Engineer: A glutamate bordered by hydrophobic side chains marks this site on GlnQ, a glutamine transport ATP-binding protein from Gammaproteobacteria.

The target is: MVFQQFHLIPFLTALENVMLAQHYHSVVDEVAARKVLDQVGLGHRFDHLPSQLSGGEQQRVCIARALVNEPR

The starting nanobody is: QVQLQESGGGLVQPGGSLTLSCAASGYTSSILVIGWFRQAPGKENEGVAAIFSFTGRTTYADSVKGRFTISRDNAKDTVYLRMNSLKPEDTAIYYCASIDIDRVYSGEYQYWGQGTQVTVSS

Computed backbone of the complex, before any changes:
């Protein structure tokens, strides 16, 4: 599925995928990226590639990407 | 818009060591990944090691794990490949290459150096 290949960058970890979204919006902040991944229940998956995550876990990384750029 | 220049290759005896350098110039702030690749005669290009700009994370091919170390010098825009315990099968042309953060979705390395020869021979 070509569409799903563009949800997460396959050679970046969950943490790096969140940090990529920060880069496109403002500034990279690893602490904030870790915090939002924790908030979506992926605090133990920071270093996992998308191929090492379930579909549900991949969706939660996408949620973390959206959350990390929210004001506050 | 990134230029990469390798150096440090040469002839070394089995069990010896070499350190390769990859000097980056141009728009180096756009570099997401620097990788080292090698190509031995008659073989396909293979990834050896990579370093990721966001986290400093490093990866290694199984064949070099424990013997090779990739590192970077933040002040000089330079990435190093320290190669220890060299074997004849490490003989190859070594290339550094980079992935631009703004071209990450291509999944391909966009910029390549010219290569530096490493020969491990008695």
């Amino acid at each position: 599925m070509v569409f799903q290949q563009f949800h997460l960058i396959p050679f970046l970890t969950a943490l790096e995928n969140v940090m990529l979204a920060q880069h496109y919006h403002s500034v990279v902040d690893e602490v904030a990226a870790r915090k939002v991944l924790d908030q979506v229940g992926l605090g133990h998956r920071f270093d996992h590639l998308p191929s090492q995550l379930s579909g549900g876990e991949q969706q939660r990384v996408c949620i973390a990407r959206a959350l990390v750029n929210e004001p506050r | 818009q990134v230029q990469l220049q390798e150096s440090g290759g040469g002839l070394v005896q089995p069990g010896g060591s070499l350190t390769l350098s990859c000097a980056a110039s141009g728009y180096t702030s756009s570099i997401l990944v620097i990788g080292w690749f090698r190509q031995a005669p008659g073989k396909e290009n293979e990834g050896v090691a990579a370093i990721f700009s966001f986290t400093g994370r490093t990866t290694y091919a199984d064949s070099v794990k424990g013997r090779f170390t990739i590192s970077r010098d933040n002040a000089k825009d330079t990435v190093y490949l320290r190669m220890n315990s060299l074997k004849p099968e490490d003989t190859a042309i070594y290339y550094c290459a980079s992935i631009d953060i703004d071209r990450v979705y291509s999944g391909e390395y966009q910029y390549w150096g010219q290569g530096t020869q490493v020969t491990v021979s008695s």

How do they meet?

Analyst: Numbering each chain sequentially, that glutamate is target Glu16, and it meets Thr55 and Arg57 in the binder's CDR2 loop. Hydrophobic residues from all three binding loops cover the neighbouring surface. All structures and outcomes here are computed, not measured, and may be mistaken.

Engineer: What happens to binding with the binder edits Ile34Met and Phe52Tyr?

Analyst: It likely goes up, and this mutant becomes the parent for further edits. Position 52 rests against target Leu12 with either ring, while neither residue at 34 makes steady contact. The contacts don't explain the gain.

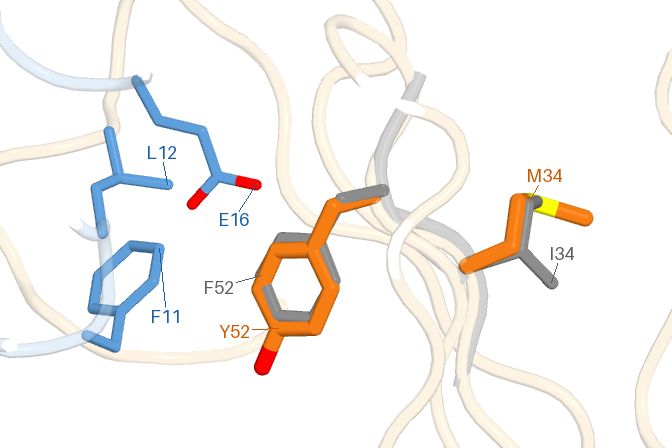
Phe52Tyr and Ile34Met, old side chains gray and new ones orange, with target Phe11, Leu12 and Glu16 in blue. Here and below, any dashes link polar atoms that lie close in one sampled model; the text goes by what most predictions agree on, which may be fewer bonds.

Engineer: Is Arg57Gly with Tyr105Gln an improvement over the parent?

Analyst: No, it's predicted to be a large step backward, with no reliable bound arrangement. Arg57 forms a salt bridge with target Glu16 and hydrogen-bonds to target Phe11's backbone. Glycine has no side chain for either job, a plausible cause, though Tyr105's ring against target Ile9 also goes.

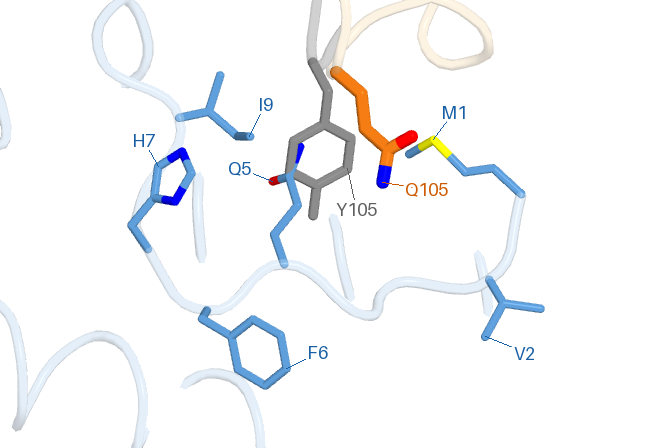
Tyr105Gln with target Phe6, His7 and Ile9.

Engineer: Estimate whether Leu32Ile with Tyr52Asn improves, impairs or maintains binding.

Analyst: It likely impairs it severely, leaving the binder's placement uncertain. Both parent residues lie against target Leu12. Altered branching and a small polar replacement for the ring may leave that leucine poorly covered.

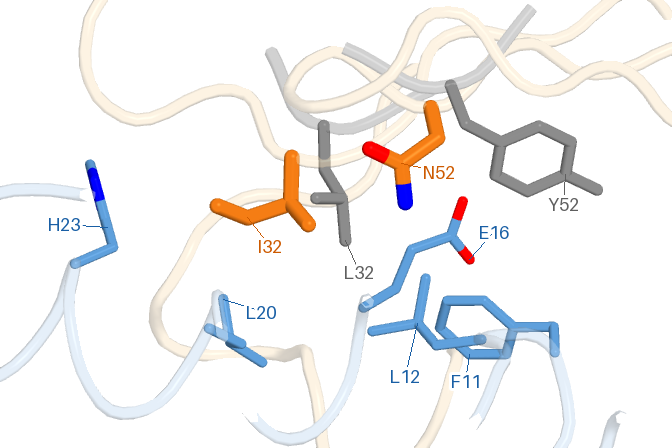
Leu32Ile and Tyr52Asn with target Phe11, Leu12 and Glu16.

Engineer: Summarise the binding consequence of Tyr52Ile with Arg57Val.

Analyst: Greatly reduced predicted binding, without a dependable complex. Isoleucine removes the ring beside target Leu12, and valine can neither pair with target Glu16 nor replace arginine's hydrogen bond. Hydrophobicity alone seems insufficient here.

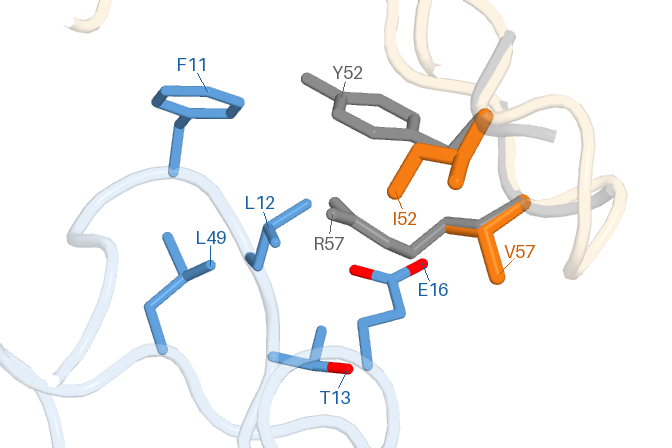
Arg57Val and Tyr52Ile laid onto the parent's pose, with target Phe11, Leu12 and Glu16.

Engineer: Categorise Phe54Arg with Tyr105Thr: affinity-enhancing, affinity-reducing or affinity-neutral.

Analyst: Strongly affinity-reducing in the prediction, with no clear docking position. Phe54 nestles among target Met19, Leu20 and Val28, where a charge is probably unwelcome despite nearby Glu16. Losing the ring at binder position 105 could also contribute.

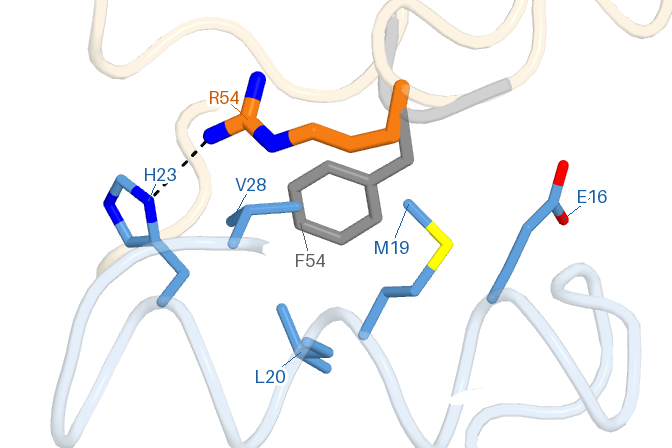
Phe54Arg with target Glu16, Met19, Leu20 and Val28.

Engineer: True or false: Val33Tyr, Thr55Leu and Gly107Glu together would cost some binding.

Analyst: True, a large loss is expected. Leu55 reaches target Leu15, Met19 and Glu30 but gives up threonine's hydrogen bond to Glu16. The other edits remove faint contacts with target Phe11. New packing appears elsewhere, yet apparently cannot compensate.

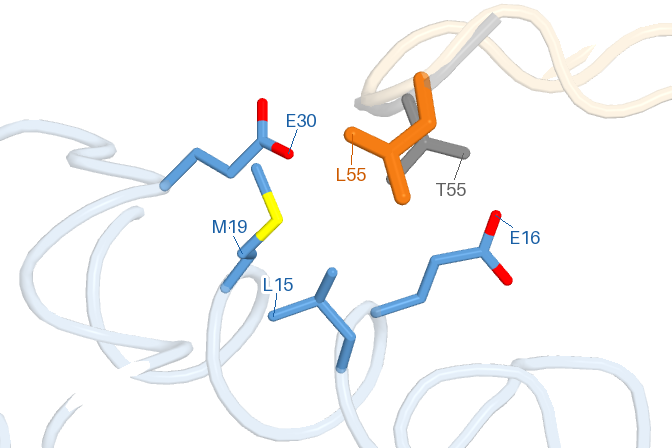
Thr55Leu with target Leu15, Glu16, Met19 and Glu30.

Engineer: What happens to binding with Tyr52Phe, Tyr105Arg and Ser106Pro?

Analyst: It likely goes down. Phe52 touches target Phe11 as well as Leu12, but position 105 leaves target Ile9, and binder Phe54 leaves target Glu16. Pro106 makes no steady contact, though it might constrain the loop. No single edit can be blamed.

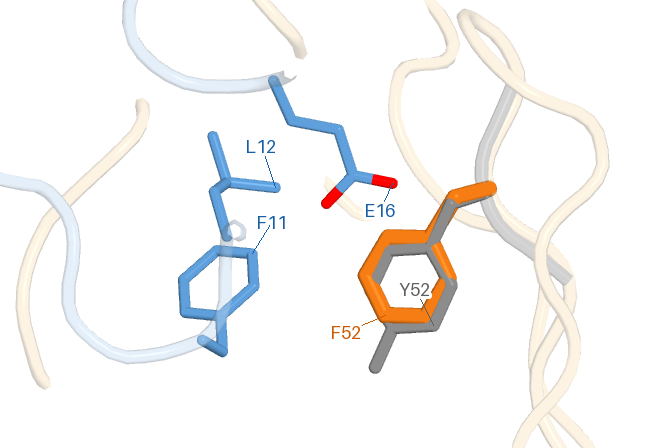
Tyr52Phe with target Phe11, Leu12 and Glu16.

Engineer: Is the Leu32Met, Thr55His and Tyr105Ser mutant an improvement?

Analyst: No, predicted binding falls sharply, and no trustworthy arrangement emerges. The parent residues meet target Leu12, Glu16 and Ile9, respectively. Bulkier histidine may be unable to reproduce threonine's hydrogen bond, but all three contacts are at stake.

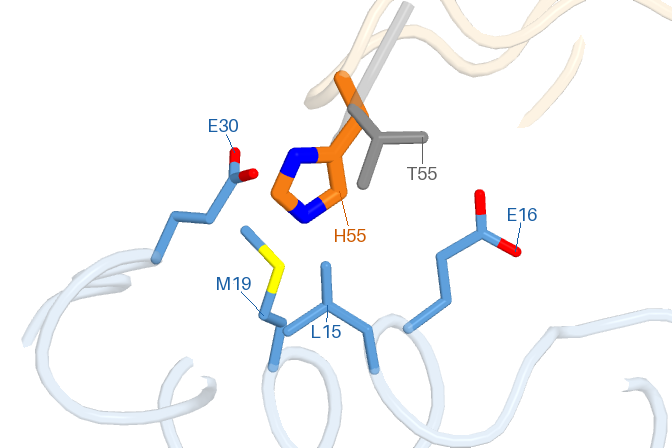
Thr55His laid onto the parent's pose, with target Leu15, Glu16 and Met19.

Engineer: Estimate the effect of Ile101Thr, Tyr105Asp and Ser106Asn.

Analyst: They likely improve binding, and all three carry forward. Thr101 keeps isoleucine's packing against target Leu20 and His23 and its backbone hydrogen bond to Tyr24, while adding a hydrogen bond to His23. That hydroxyl plausibly helps. Binder Leu32 also gains target Phe11, although binder Phe54 leaves target Glu16. Neither Asp105 nor Asn106 makes steady contact, so Tyr105's contact with target Ile9 looks dispensable.

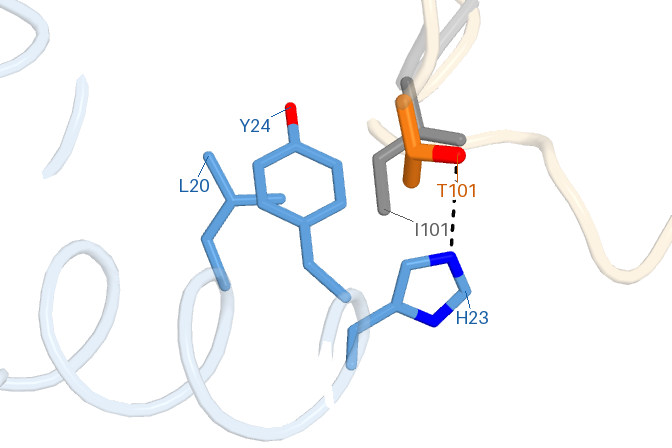
Ile101Thr with target Leu20, His23 and Tyr24.

Engineer: Summarise the consequence of Tyr52Phe with Thr101Ile.

Analyst: Reduced binding is expected. Phe52 still covers target Leu12 and adds Phe11, but target His23 loses both its hydrogen bond from position 101 and its contact with binder Phe54. This supports a role for threonine's hydroxyl without isolating it.

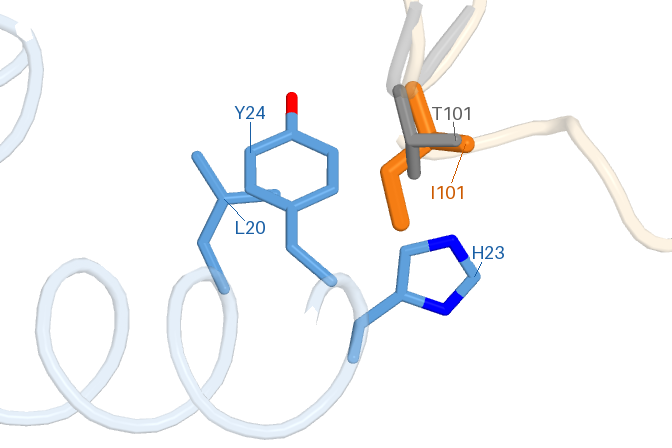
Thr101Ile with target Leu20, His23 and Tyr24.

Engineer: Categorise Ser30Arg with Asp102Leu by its effect on affinity.

Analyst: Affinity-enhancing, as modelled, so this becomes the parent. Leu102 settles against target Tyr24, where aspartate has no lasting contact, and a nonpolar side chain suits that aromatic ring. Position 30 makes no steady contact either way, so leucine is the likelier contributor, though the edits aren't separated.

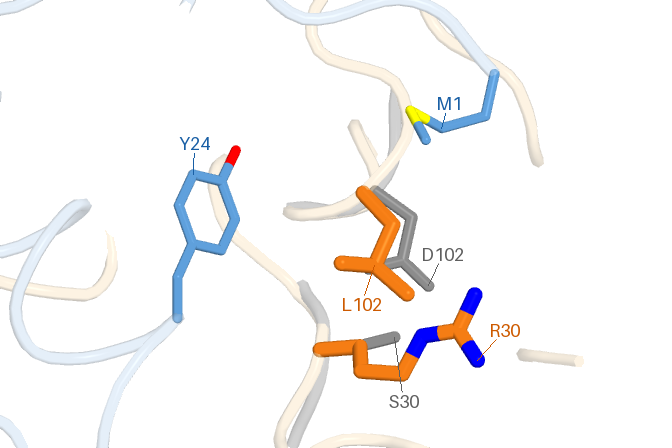
Asp102Leu and Ser30Arg with target Met1 and Tyr24.

Engineer: True or false: Tyr52Arg, Phe54Tyr and Leu102Phe would cost some binding.

Analyst: True, the predicted loss is large, and the bound geometry is unresolved. The edits put a charge beside target Phe11 and Leu12, a hydroxyl near Met19 and Val28, and more bulk against Tyr24. Any of these could disrupt packing.

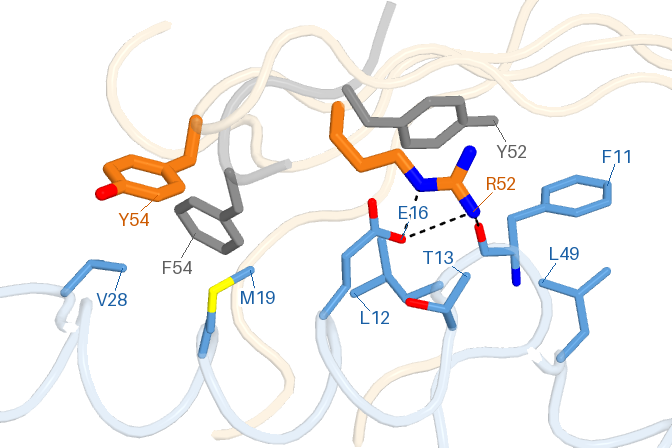
Phe54Tyr and Tyr52Arg with target Phe11, Leu12, Met19 and Val28.

Engineer: What happens with Thr101Ile, Leu102Asp and Asn106Ser?

Analyst: Binding likely drops steeply. The hydrogen bond to target His23 disappears, Asp102 only grazes target Met1, His23 and Tyr24, and position 106 loses a faint touch on target Phe11. Binder Phe54 regains target Glu16, but the looser hold on His23 and Tyr24 probably matters more.

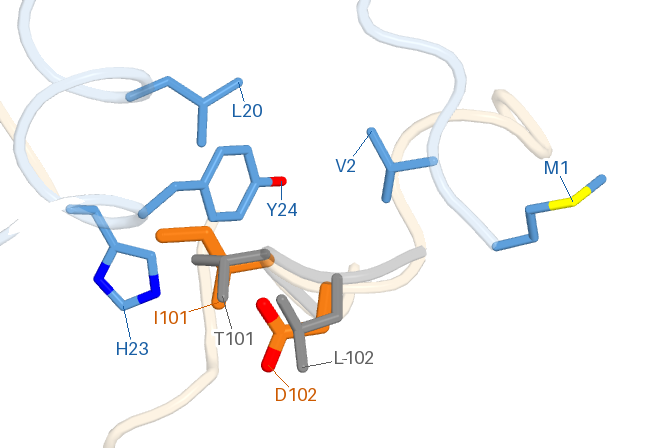
Thr101Ile and Leu102Asp with target Met1, His23 and Tyr24.

Engineer: Is the Thr101Leu, Arg103Asn and Val104Ile mutant an improvement?

Analyst: No, it's a large computed setback. Leu101 loses target Leu20 and the hydrogen bond to His23, while Ile104 trades target Phe11 for Leu20. Position 103 still has no steady contact. Unedited binder Leu102 also leaves target Tyr24, suggesting that this loop's residues position one another.

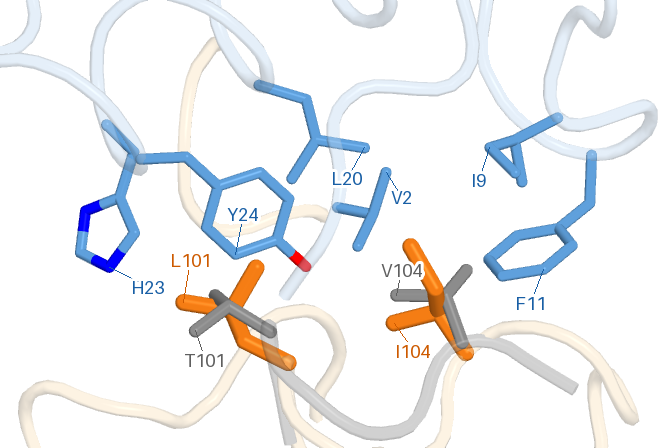
Thr101Leu and Val104Ile with target Phe11, Leu20, His23 and Tyr24.

Engineer: Estimate the effect of Tyr52Phe, Arg57Glu and Thr101Ile.

Analyst: They likely impair binding severely, leaving no convincing complex. Tyr52Phe with Thr101Ile costs less on the previous parent, which points to Arg57Glu for the extra damage. It would replace the salt bridge to target Glu16 with two neighbouring negative charges.

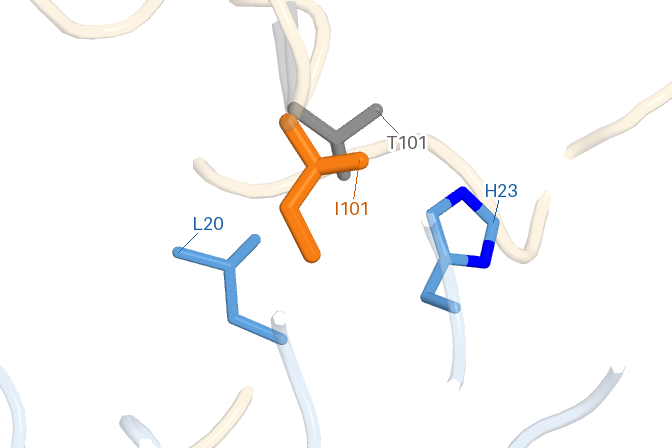
Thr101Ile with target Leu20 and His23.

Engineer: Summarise the consequence of Thr55Lys with Val104Tyr.

Analyst: Much weaker predicted binding. Lys55 gains a salt bridge with target Glu30, but abandons Glu16 and approaches the target's positive Arg34. Tyr104 gains target Leu20 and a hydrogen bond to Tyr24, but loses Phe11. The new bonds apparently don't repay those costs.

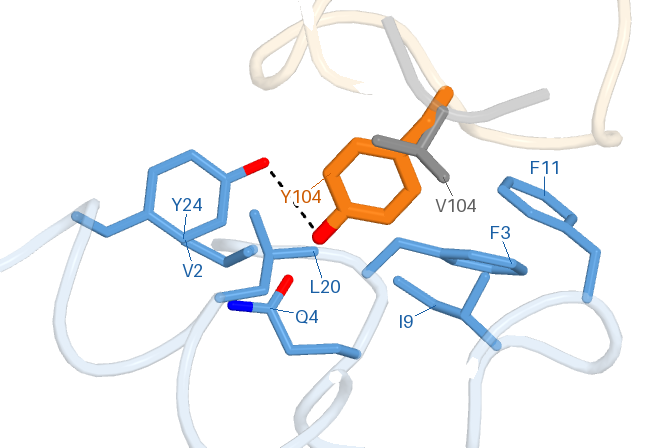
Val104Tyr with target Ile9, Phe11, Leu20 and Tyr24.

Engineer: Categorise Phe54Gly with Arg57Lys by its effect on affinity.

Analyst: Strongly affinity-reducing, by prediction, with no reliable placement. Glycine removes the ring against target Met19, Leu20, His23 and Val28. Lysine keeps the charge but may not engage target Glu16 and the Phe11 backbone together, as arginine's forked tip can. Either edit could be responsible.

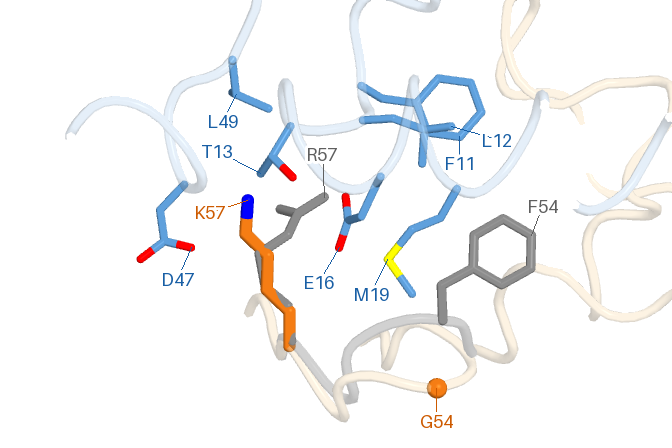
Phe54Gly and Arg57Lys laid onto the parent's pose, with target Phe11, Glu16 and Met19.

Engineer: Which design comes out best overall?

Analyst: The one carrying Ser30Arg, Ile34Met, Phe52Tyr, Ile101Thr, Asp102Leu, Tyr105Asp and Ser106Asn. It is predicted to bind far better than the start, with a confidently modelled interface.

Its sequence is: QVQLQESGGGLVQPGGSLTLSCAASGYTSRILVMGWFRQAPGKENEGVAAIYSFTGRTTYADSVKGRFTISRDNAKDTVYLRMNSLKPEDTAIYYCASIDTLRVDNGEYQYWGQGTQVTVSS

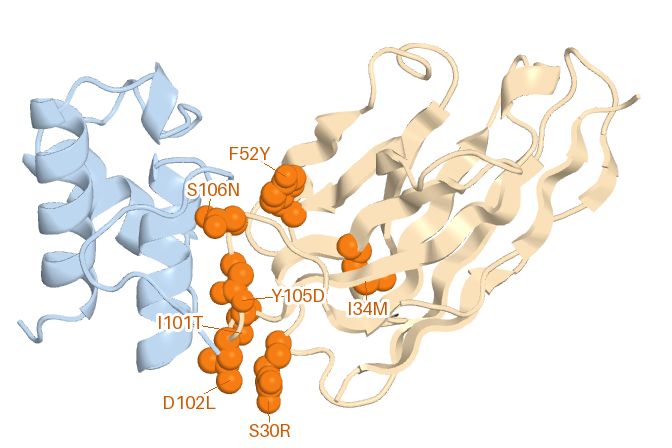
The final complex, target pale blue and binder pale orange, with side chains that differ from the start as orange spheres.

Engineer: What does this target want from a binder?

Analyst: The predictions favor close hydrophobic packing around a few well-placed polar groups. Binder Leu32, Tyr52, Ile99 and Val104 together cover the target's loop residues Ile9, Phe11 and Leu12. Binder Phe54 supplies a nonpolar ring for target Met19, Leu20, His23 and Val28, and binder Leu102 an aliphatic partner for target Tyr24.

For polar contacts, they favor binder Thr55 and Arg57 around target Glu16, and a small hydroxyl-bearing Thr101 beside target His23. They disfavor mutants that remove the rings at binder positions 52 or 54, replace Arg57, enlarge 55 or 104, or return 101 to a purely hydrophobic side chain. Because the edits come in groups, each single-position preference remains an inference.